# Designing a nanobody against a DUF2059 domain-containing protein

The target, a DUF2059 domain-containing protein from Bacteria candidate phyla: MDIDYSKIEAELVEELALAGLPQPKREELLGKMLEALLKRIFMDTMERLGEKGMTEYESLIETEPSEAAVGKFLEEHIPNYGAFVQDIVDQFKKDIKAVAA

The starting nanobody, numbered sequentially along the chain: QVQLQESGGGLVQPGGSLRLSCAASGFTRRPNSYGWFRQAPGKEREFVAASIWLIAITNYADSVKGRFTISTDNAKNTVYLQMNSLNSGDTAVYYCAAQQREISYVERPSSYDYWGQGTQVTVSS

Every structure and binding outcome here comes from computation, not experiment.

1. The starting nanobody is the template, meaning the best design so far. Its CDR2 residues I55 and I57 pack against target I41, with I55 also meeting F42 and I57 meeting I3, while its CDR3 residue R108 hydrogen-bonds to the backbone of target E27. A colleague expects poorer binding from I to E at position 55, I to W at 57 and R to H at 108 together. Does the prediction agree? Yes, it is far poorer, and the template stays. No reliable pose emerges. A charge among nonpolar residues or an oversized ring could be responsible, but the changes cannot be separated.

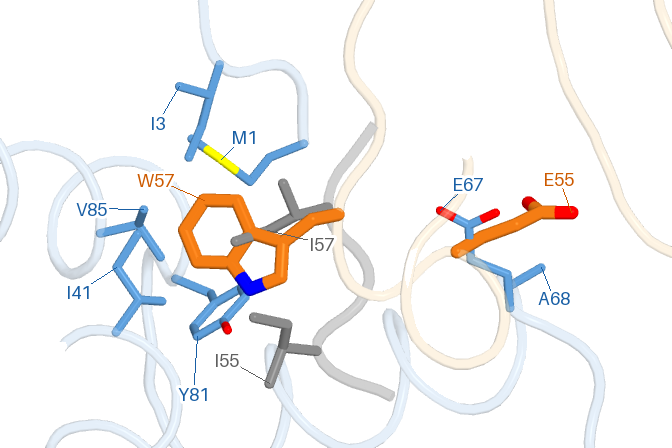
I to E at 55 and I to W at 57, laid onto the template's pose near target I3, I41 and Y81, with old side chains gray, new ones orange and target residues blue. Only one of the repeated predictions is pictured each time, with dashes for its possible hydrogen bonds; only those that persist from model to model count as bonds in the text.

2. In CDR3, binder Y105 packs against target Y5, G31 and L34 and hydrogen-bonds to E9. Is predicted binding worse or better with Y to F at position 105? Neither, so the template stands. F105 rests against the same residues without the hydrogen bond, which suggests that the hydroxyl contributes little.

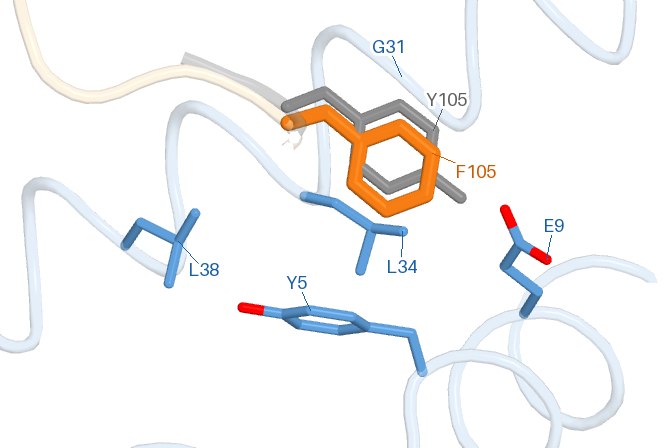
Y to F at 105, with target Y5, E9, G31 and L34.

3. Binder T58 in CDR2 pairs backbone to backbone with target M1 and I3 and hydrogen-bonds to D2. True or false: T to E at position 58 strengthens modelled binding. False; it is essentially unchanged, and the change is dropped. E58 loses the D2 bond and lies against the like-charged target E67, but the backbone pairing survives and probably matters more than the side chain.

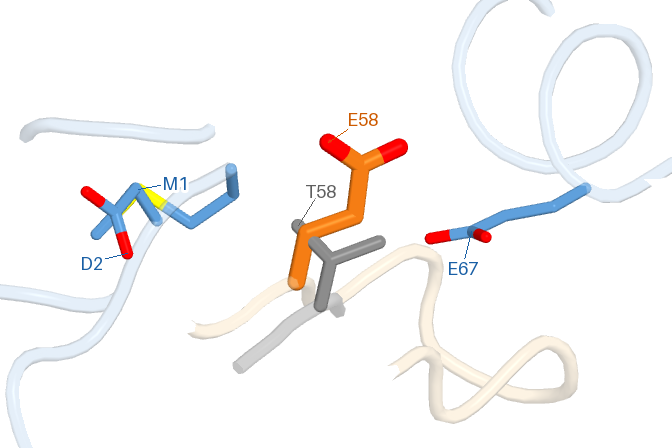
T to E at 58, with target M1, D2 and E67.

4. Binder I55 packs against target I41 and F42, with a backbone hydrogen bond to Y81. Binder I57 meets target I3 and I41, and binder E107 lies on target Y5 near E9. How is the computed favourability of binding affected by I to F at position 55, I to Y at 57 and E to V at 107? It falls sharply, and the template remains. F55 keeps only F42, Y57 of the binder shifts toward target M1, I3 and Y5, and V107 merely grazes Y5. Packing on target I41 and backbone pairing with I3 disappear, so the rings may fit poorly, though no single change can be blamed.

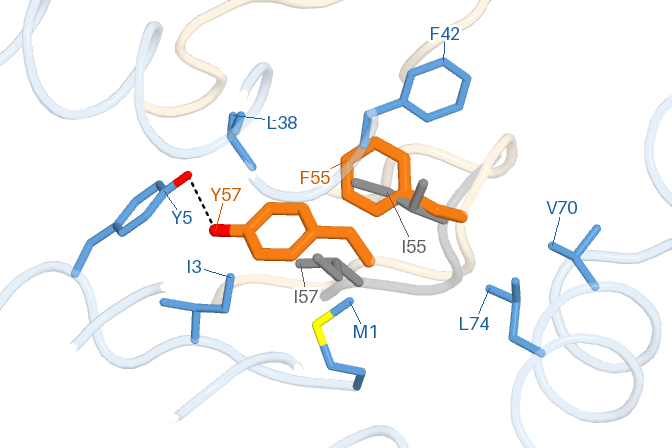
I to F at 55 and I to Y at 57, with target M1, I3, Y5 and F42.

5. Binder V106 in CDR3 rests on target Y5. Is the effect of V to I at position 106 on predicted affinity positive, negative or null? Null, and V stays. I106 meets the same ring, and its extra carbon apparently finds nothing useful to fill.

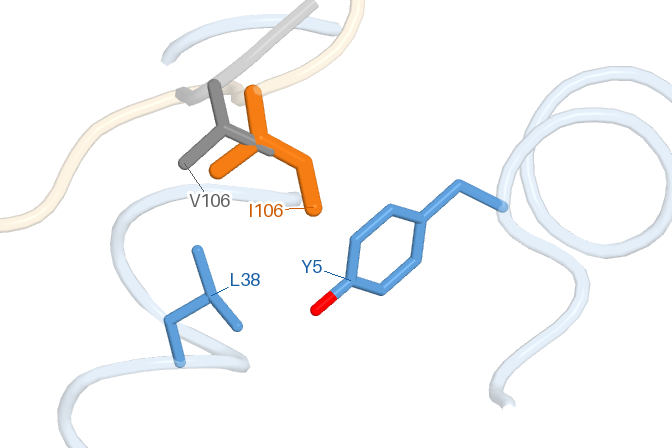
V to I at 106, with target Y5 and L38.

6. Binder W53 in CDR2 packs against target I61, P65 and E67. Is my colleague justified in expecting poorer binding from W to Y at position 53? Yes, predicted binding is weaker, so W is retained. Y53 trades target I61 for V70 and hydrogen-bonds to the P65 backbone, while binder N59 and T72 lose their bonds to the target backbone. The loop may sit differently, but these contacts do not establish a cause.

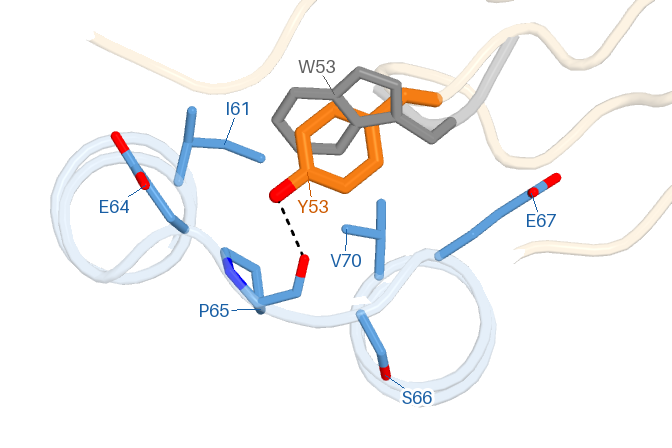
W to Y at 53, with target I61, P65, E67 and V70.

7. In CDR2, binder I52 touches target L38, and binder A56 touches target V70 while pairing with the M1 backbone. Binder Y105 meets target Y5, E9, G31 and L34. Is modelled binding better or worse with I to S at position 52, A to I at 56 and Y to W at 105? Much worse, and none is kept. S52 makes no lasting contact, I56 adds target E67, W105 keeps only Y5 and L34, and binder I55 loses its bond to target Y81. Lost nonpolar packing and crowding are both plausible causes.

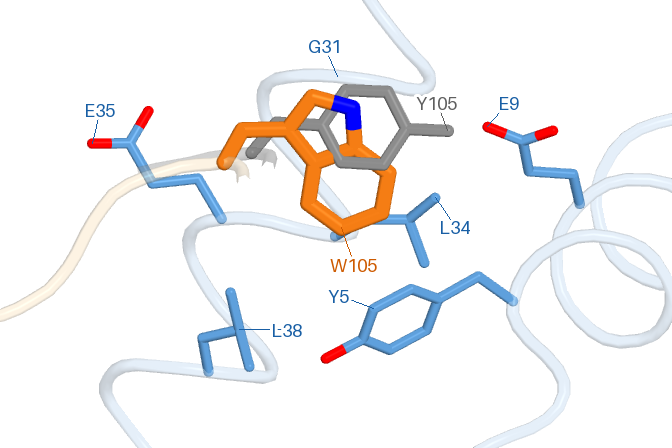
Y to W at 105, with target Y5, E9, G31 and L34.

8. Binder T58 hydrogen-bonds to target D2 alongside its backbone pairing with M1 and I3. True or false: T to R at position 58 improves predicted binding. False; it stays about level, and T remains. R58 keeps the pairing and forms salt bridges with target D2 and E67. Since opposite charges fare alike here, the side chain is probably exposed enough for water to blunt its effect.

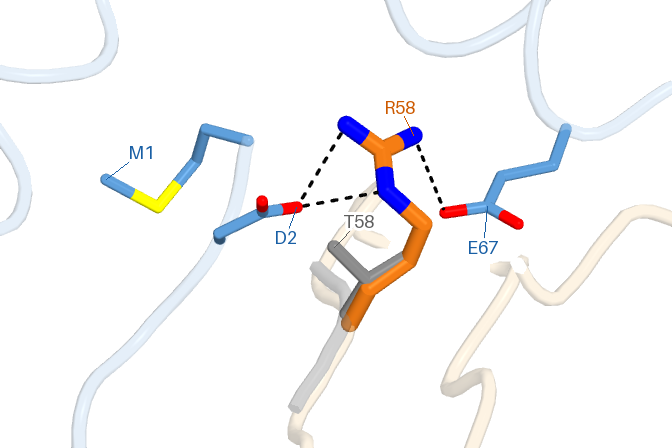
T to R at 58, with target M1, D2 and E67.

9. Binder E107 in CDR3 lies on target Y5, close to the like-charged E9. How does E to D at position 107 affect the computed favourability of binding? It is essentially unaffected, and the template holds. The shorter acid preserves both the packing and the possible repulsion. New salt bridges from binder K65 to target D2 and binder R108 to target E9 accompany losses elsewhere, with no net benefit.

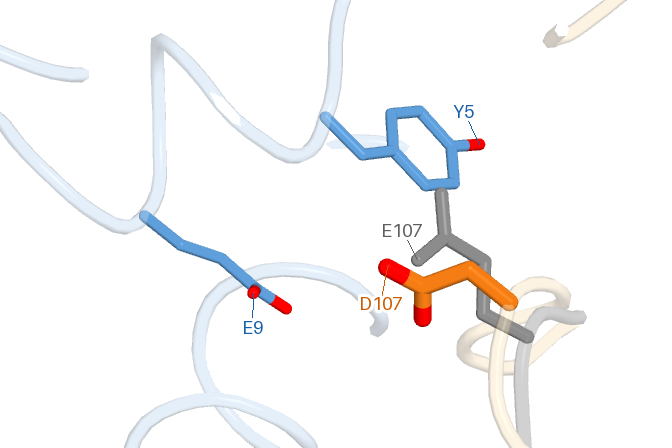
E to D at 107, with target Y5 and E9.

10. Binder Y105 spans target Y5, G31 and L34 and bonds to E9. Is the effect of Y to I at position 105 on expected affinity positive, negative or null? Null, so the change is set aside. I105 touches only target G31, which suggests that the aromatic ring is dispensable despite its broad contact.

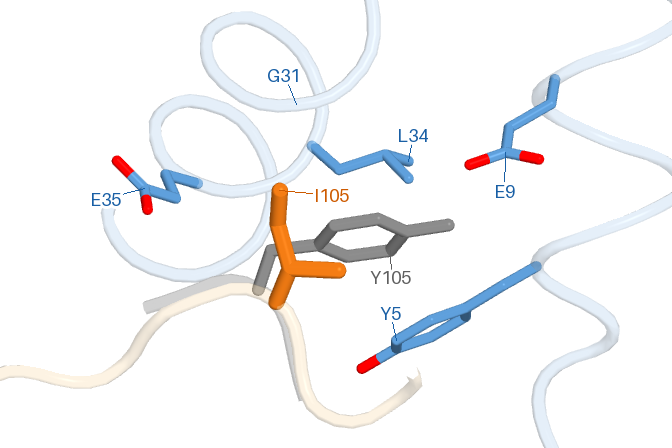
Y to I at 105, with target Y5, E9, G31 and L34.

11. Binder V106 packs against target Y5. My colleague thinks V to A at position 106 weakens binding. Do the predictions bear that out? No, binding is comparable, and the template is unchanged. A106 has no persistent contact with the target, so packing at this position seems to count for little.

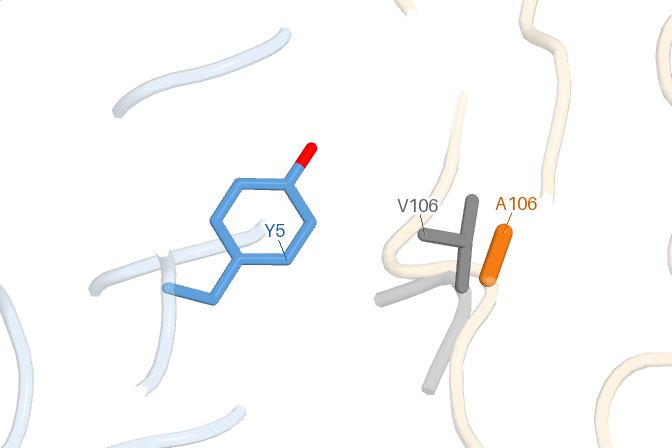
V to A at 106, with target Y5.

12. Binder I103 in CDR3 lies against L38 and F42 on a target helix. Is predicted binding worse or better with I to F at position 103? Better, and this design becomes the template. F103 keeps those neighbours and adds target K39, although binder E102 loses its salt bridge to that lysine. The larger ring probably covers the nonpolar patch more fully, including the hydrocarbon stem of K39.

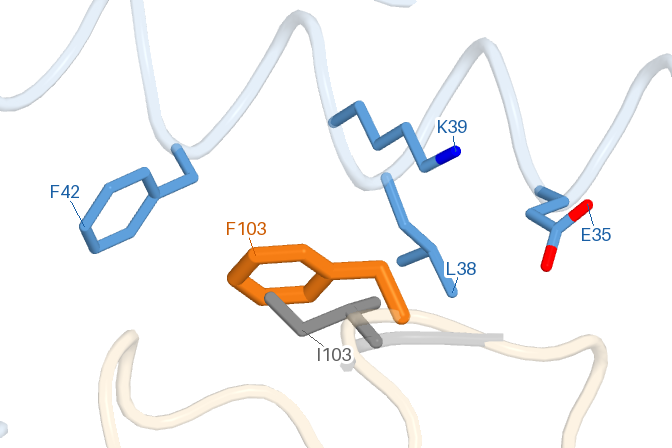
I to F at 103, with target L38, K39 and F42.

13. In this template, binder Y105 packs against target Y5, E9, G31 and L34 and hydrogen-bonds to E9. True or false: Y to A at position 105 strengthens modelled binding. True, it improves, and A105 joins F103 in the template. The methyl group touches only target G31 and L34. A small residue may let the loop settle against the helix where glycine leaves room, though the contacts alone do not explain the gain.

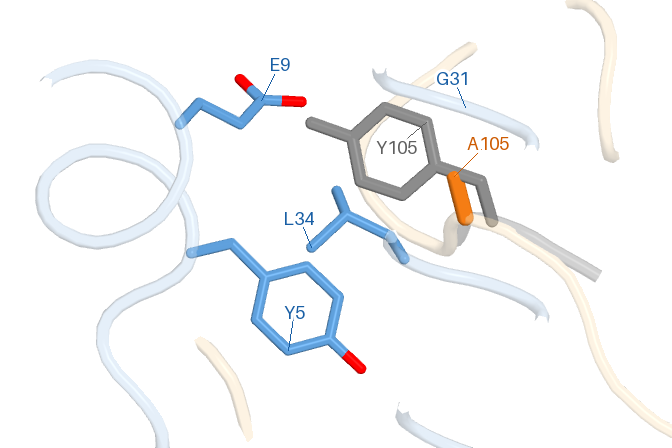
Y to A at 105, with target Y5, E9, G31 and L34.

14. Binder I55 sits against target I41 and F42, with a backbone hydrogen bond to Y81. How is the computed favourability of binding affected by I to W at position 55? It drops steeply, and I stays. W55 retains only F42, and neighbouring binder I57 also loses target I41. This echoes F55 in design 4, now with the position isolated, and suggests a site shaped for a branched aliphatic side chain.

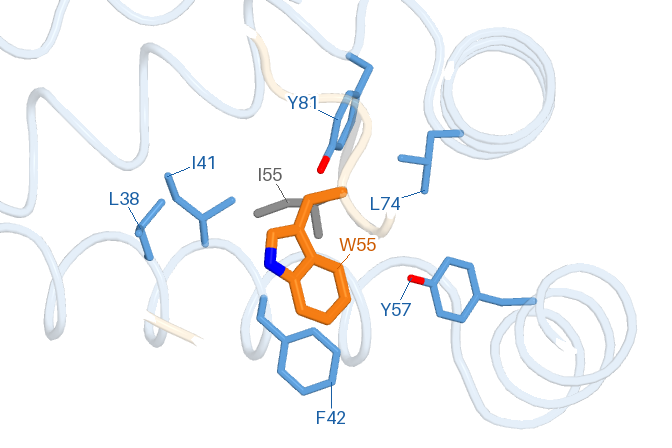
I to W at 55, with target I41, F42 and Y81.

15. Binder W53 packs against target I61, P65 and E67, binder E102 now has no stable contact, and binder V106 rests on target Y5. Is the joint effect on predicted affinity of W to R at position 53, E to R at 102 and V to T at 106 positive, negative or null? Positive, and all three enter the template. R53 hydrogen-bonds to the target P65 backbone, while R102 only brushes F42 and T106 only brushes Y5. Binder R29 gains a salt bridge to target E64, and binder D62 a hydrogen bond to target S6. Added positive charge may suit this acidic target, but no change can be credited alone. Like Y53, R53 gives up target I61, so that contact appears not to be essential.

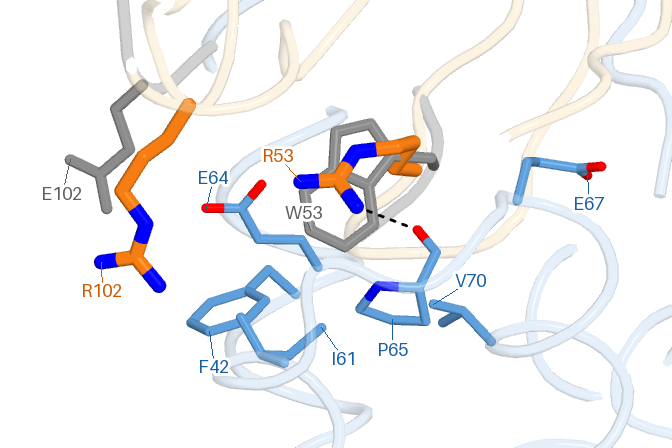
W to R at 53 and E to R at 102, with target F42, I61, P65 and E67.

16. Binder F103 covers target L38, K39 and F42. Would you agree with a colleague who expects F to N at position 103 to bind more poorly? Yes, predicted binding is far weaker, and F is kept. N103 touches only K39, and binder A105 loses target G31. A small polar amide presumably cannot bury L38 and F42, consistent with I serving here and F serving better.

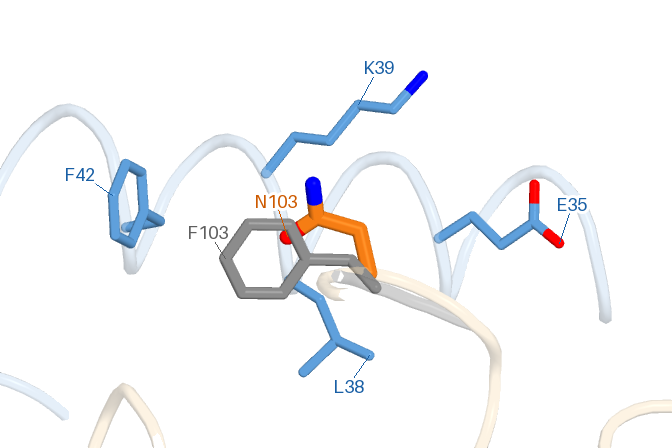
F to N at 103, with target L38, K39 and F42.

17. Binder R30 in CDR1 packs against target E64 and hydrogen-bonds to it, including to its backbone. Is modelled binding worse or better with R to K at position 30? Neither, and R stays. K30 loses the bond to the target backbone but keeps the packing and the bond from its own backbone, so either long, basic side chain seems adequate.

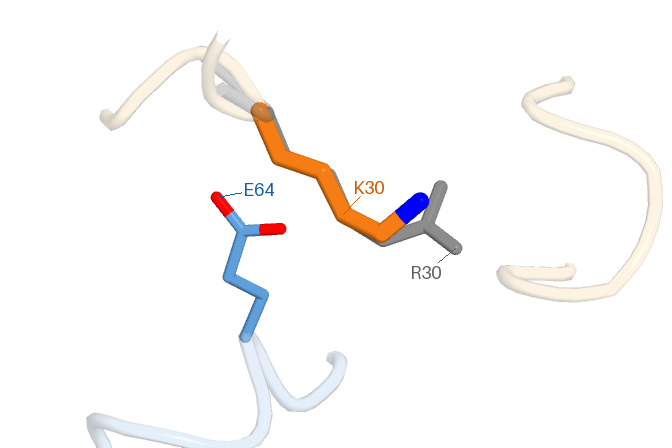
R to K at 30, with target E64.

The best design overall is design 15, predicted to bind far better than the start, with a confidently modelled interface. It carries W to R at position 53, E to R at 102, I to F at 103, Y to A at 105 and V to T at 106.

Its sequence: QVQLQESGGGLVQPGGSLRLSCAASGFTRRPNSYGWFRQAPGKEREFVAASIRLIAITNYADSVKGRFTISTDNAKNTVYLQMNSLNSGDTAVYYCAAQQRRFSATERPSSYDYWGQGTQVTVSS

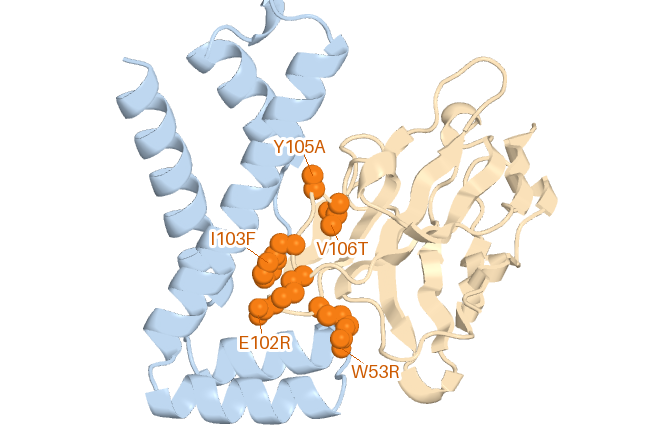
The final complex, with the target pale blue, the binder pale orange and the side chains that differ from the start as orange spheres.

The predictions favor a binder that covers the target's nonpolar patch at L38, I41 and F42 with well-fitted side chains. That means F at binder position 103 and I at 55, supported by I52 and I57, although those two were changed only in combinations. Binder positions 56 and 58 pair through their backbones with the target's N-terminus, and the side chain at 58 can carry either charge.

Around this core, the predictions favor a small residue at binder position 105, facing target G31 and L34, and tolerate conservative changes at 30, 106 and 107. R at 53 and 102 is favored as part of a combination, while extra salt bridges alone bring no dependable gain. The changes to avoid are a bulky ring at 55, a small polar residue at 103, Y in place of W at 53, and combinations that disturb the CDR2 packing on target L38 and I41.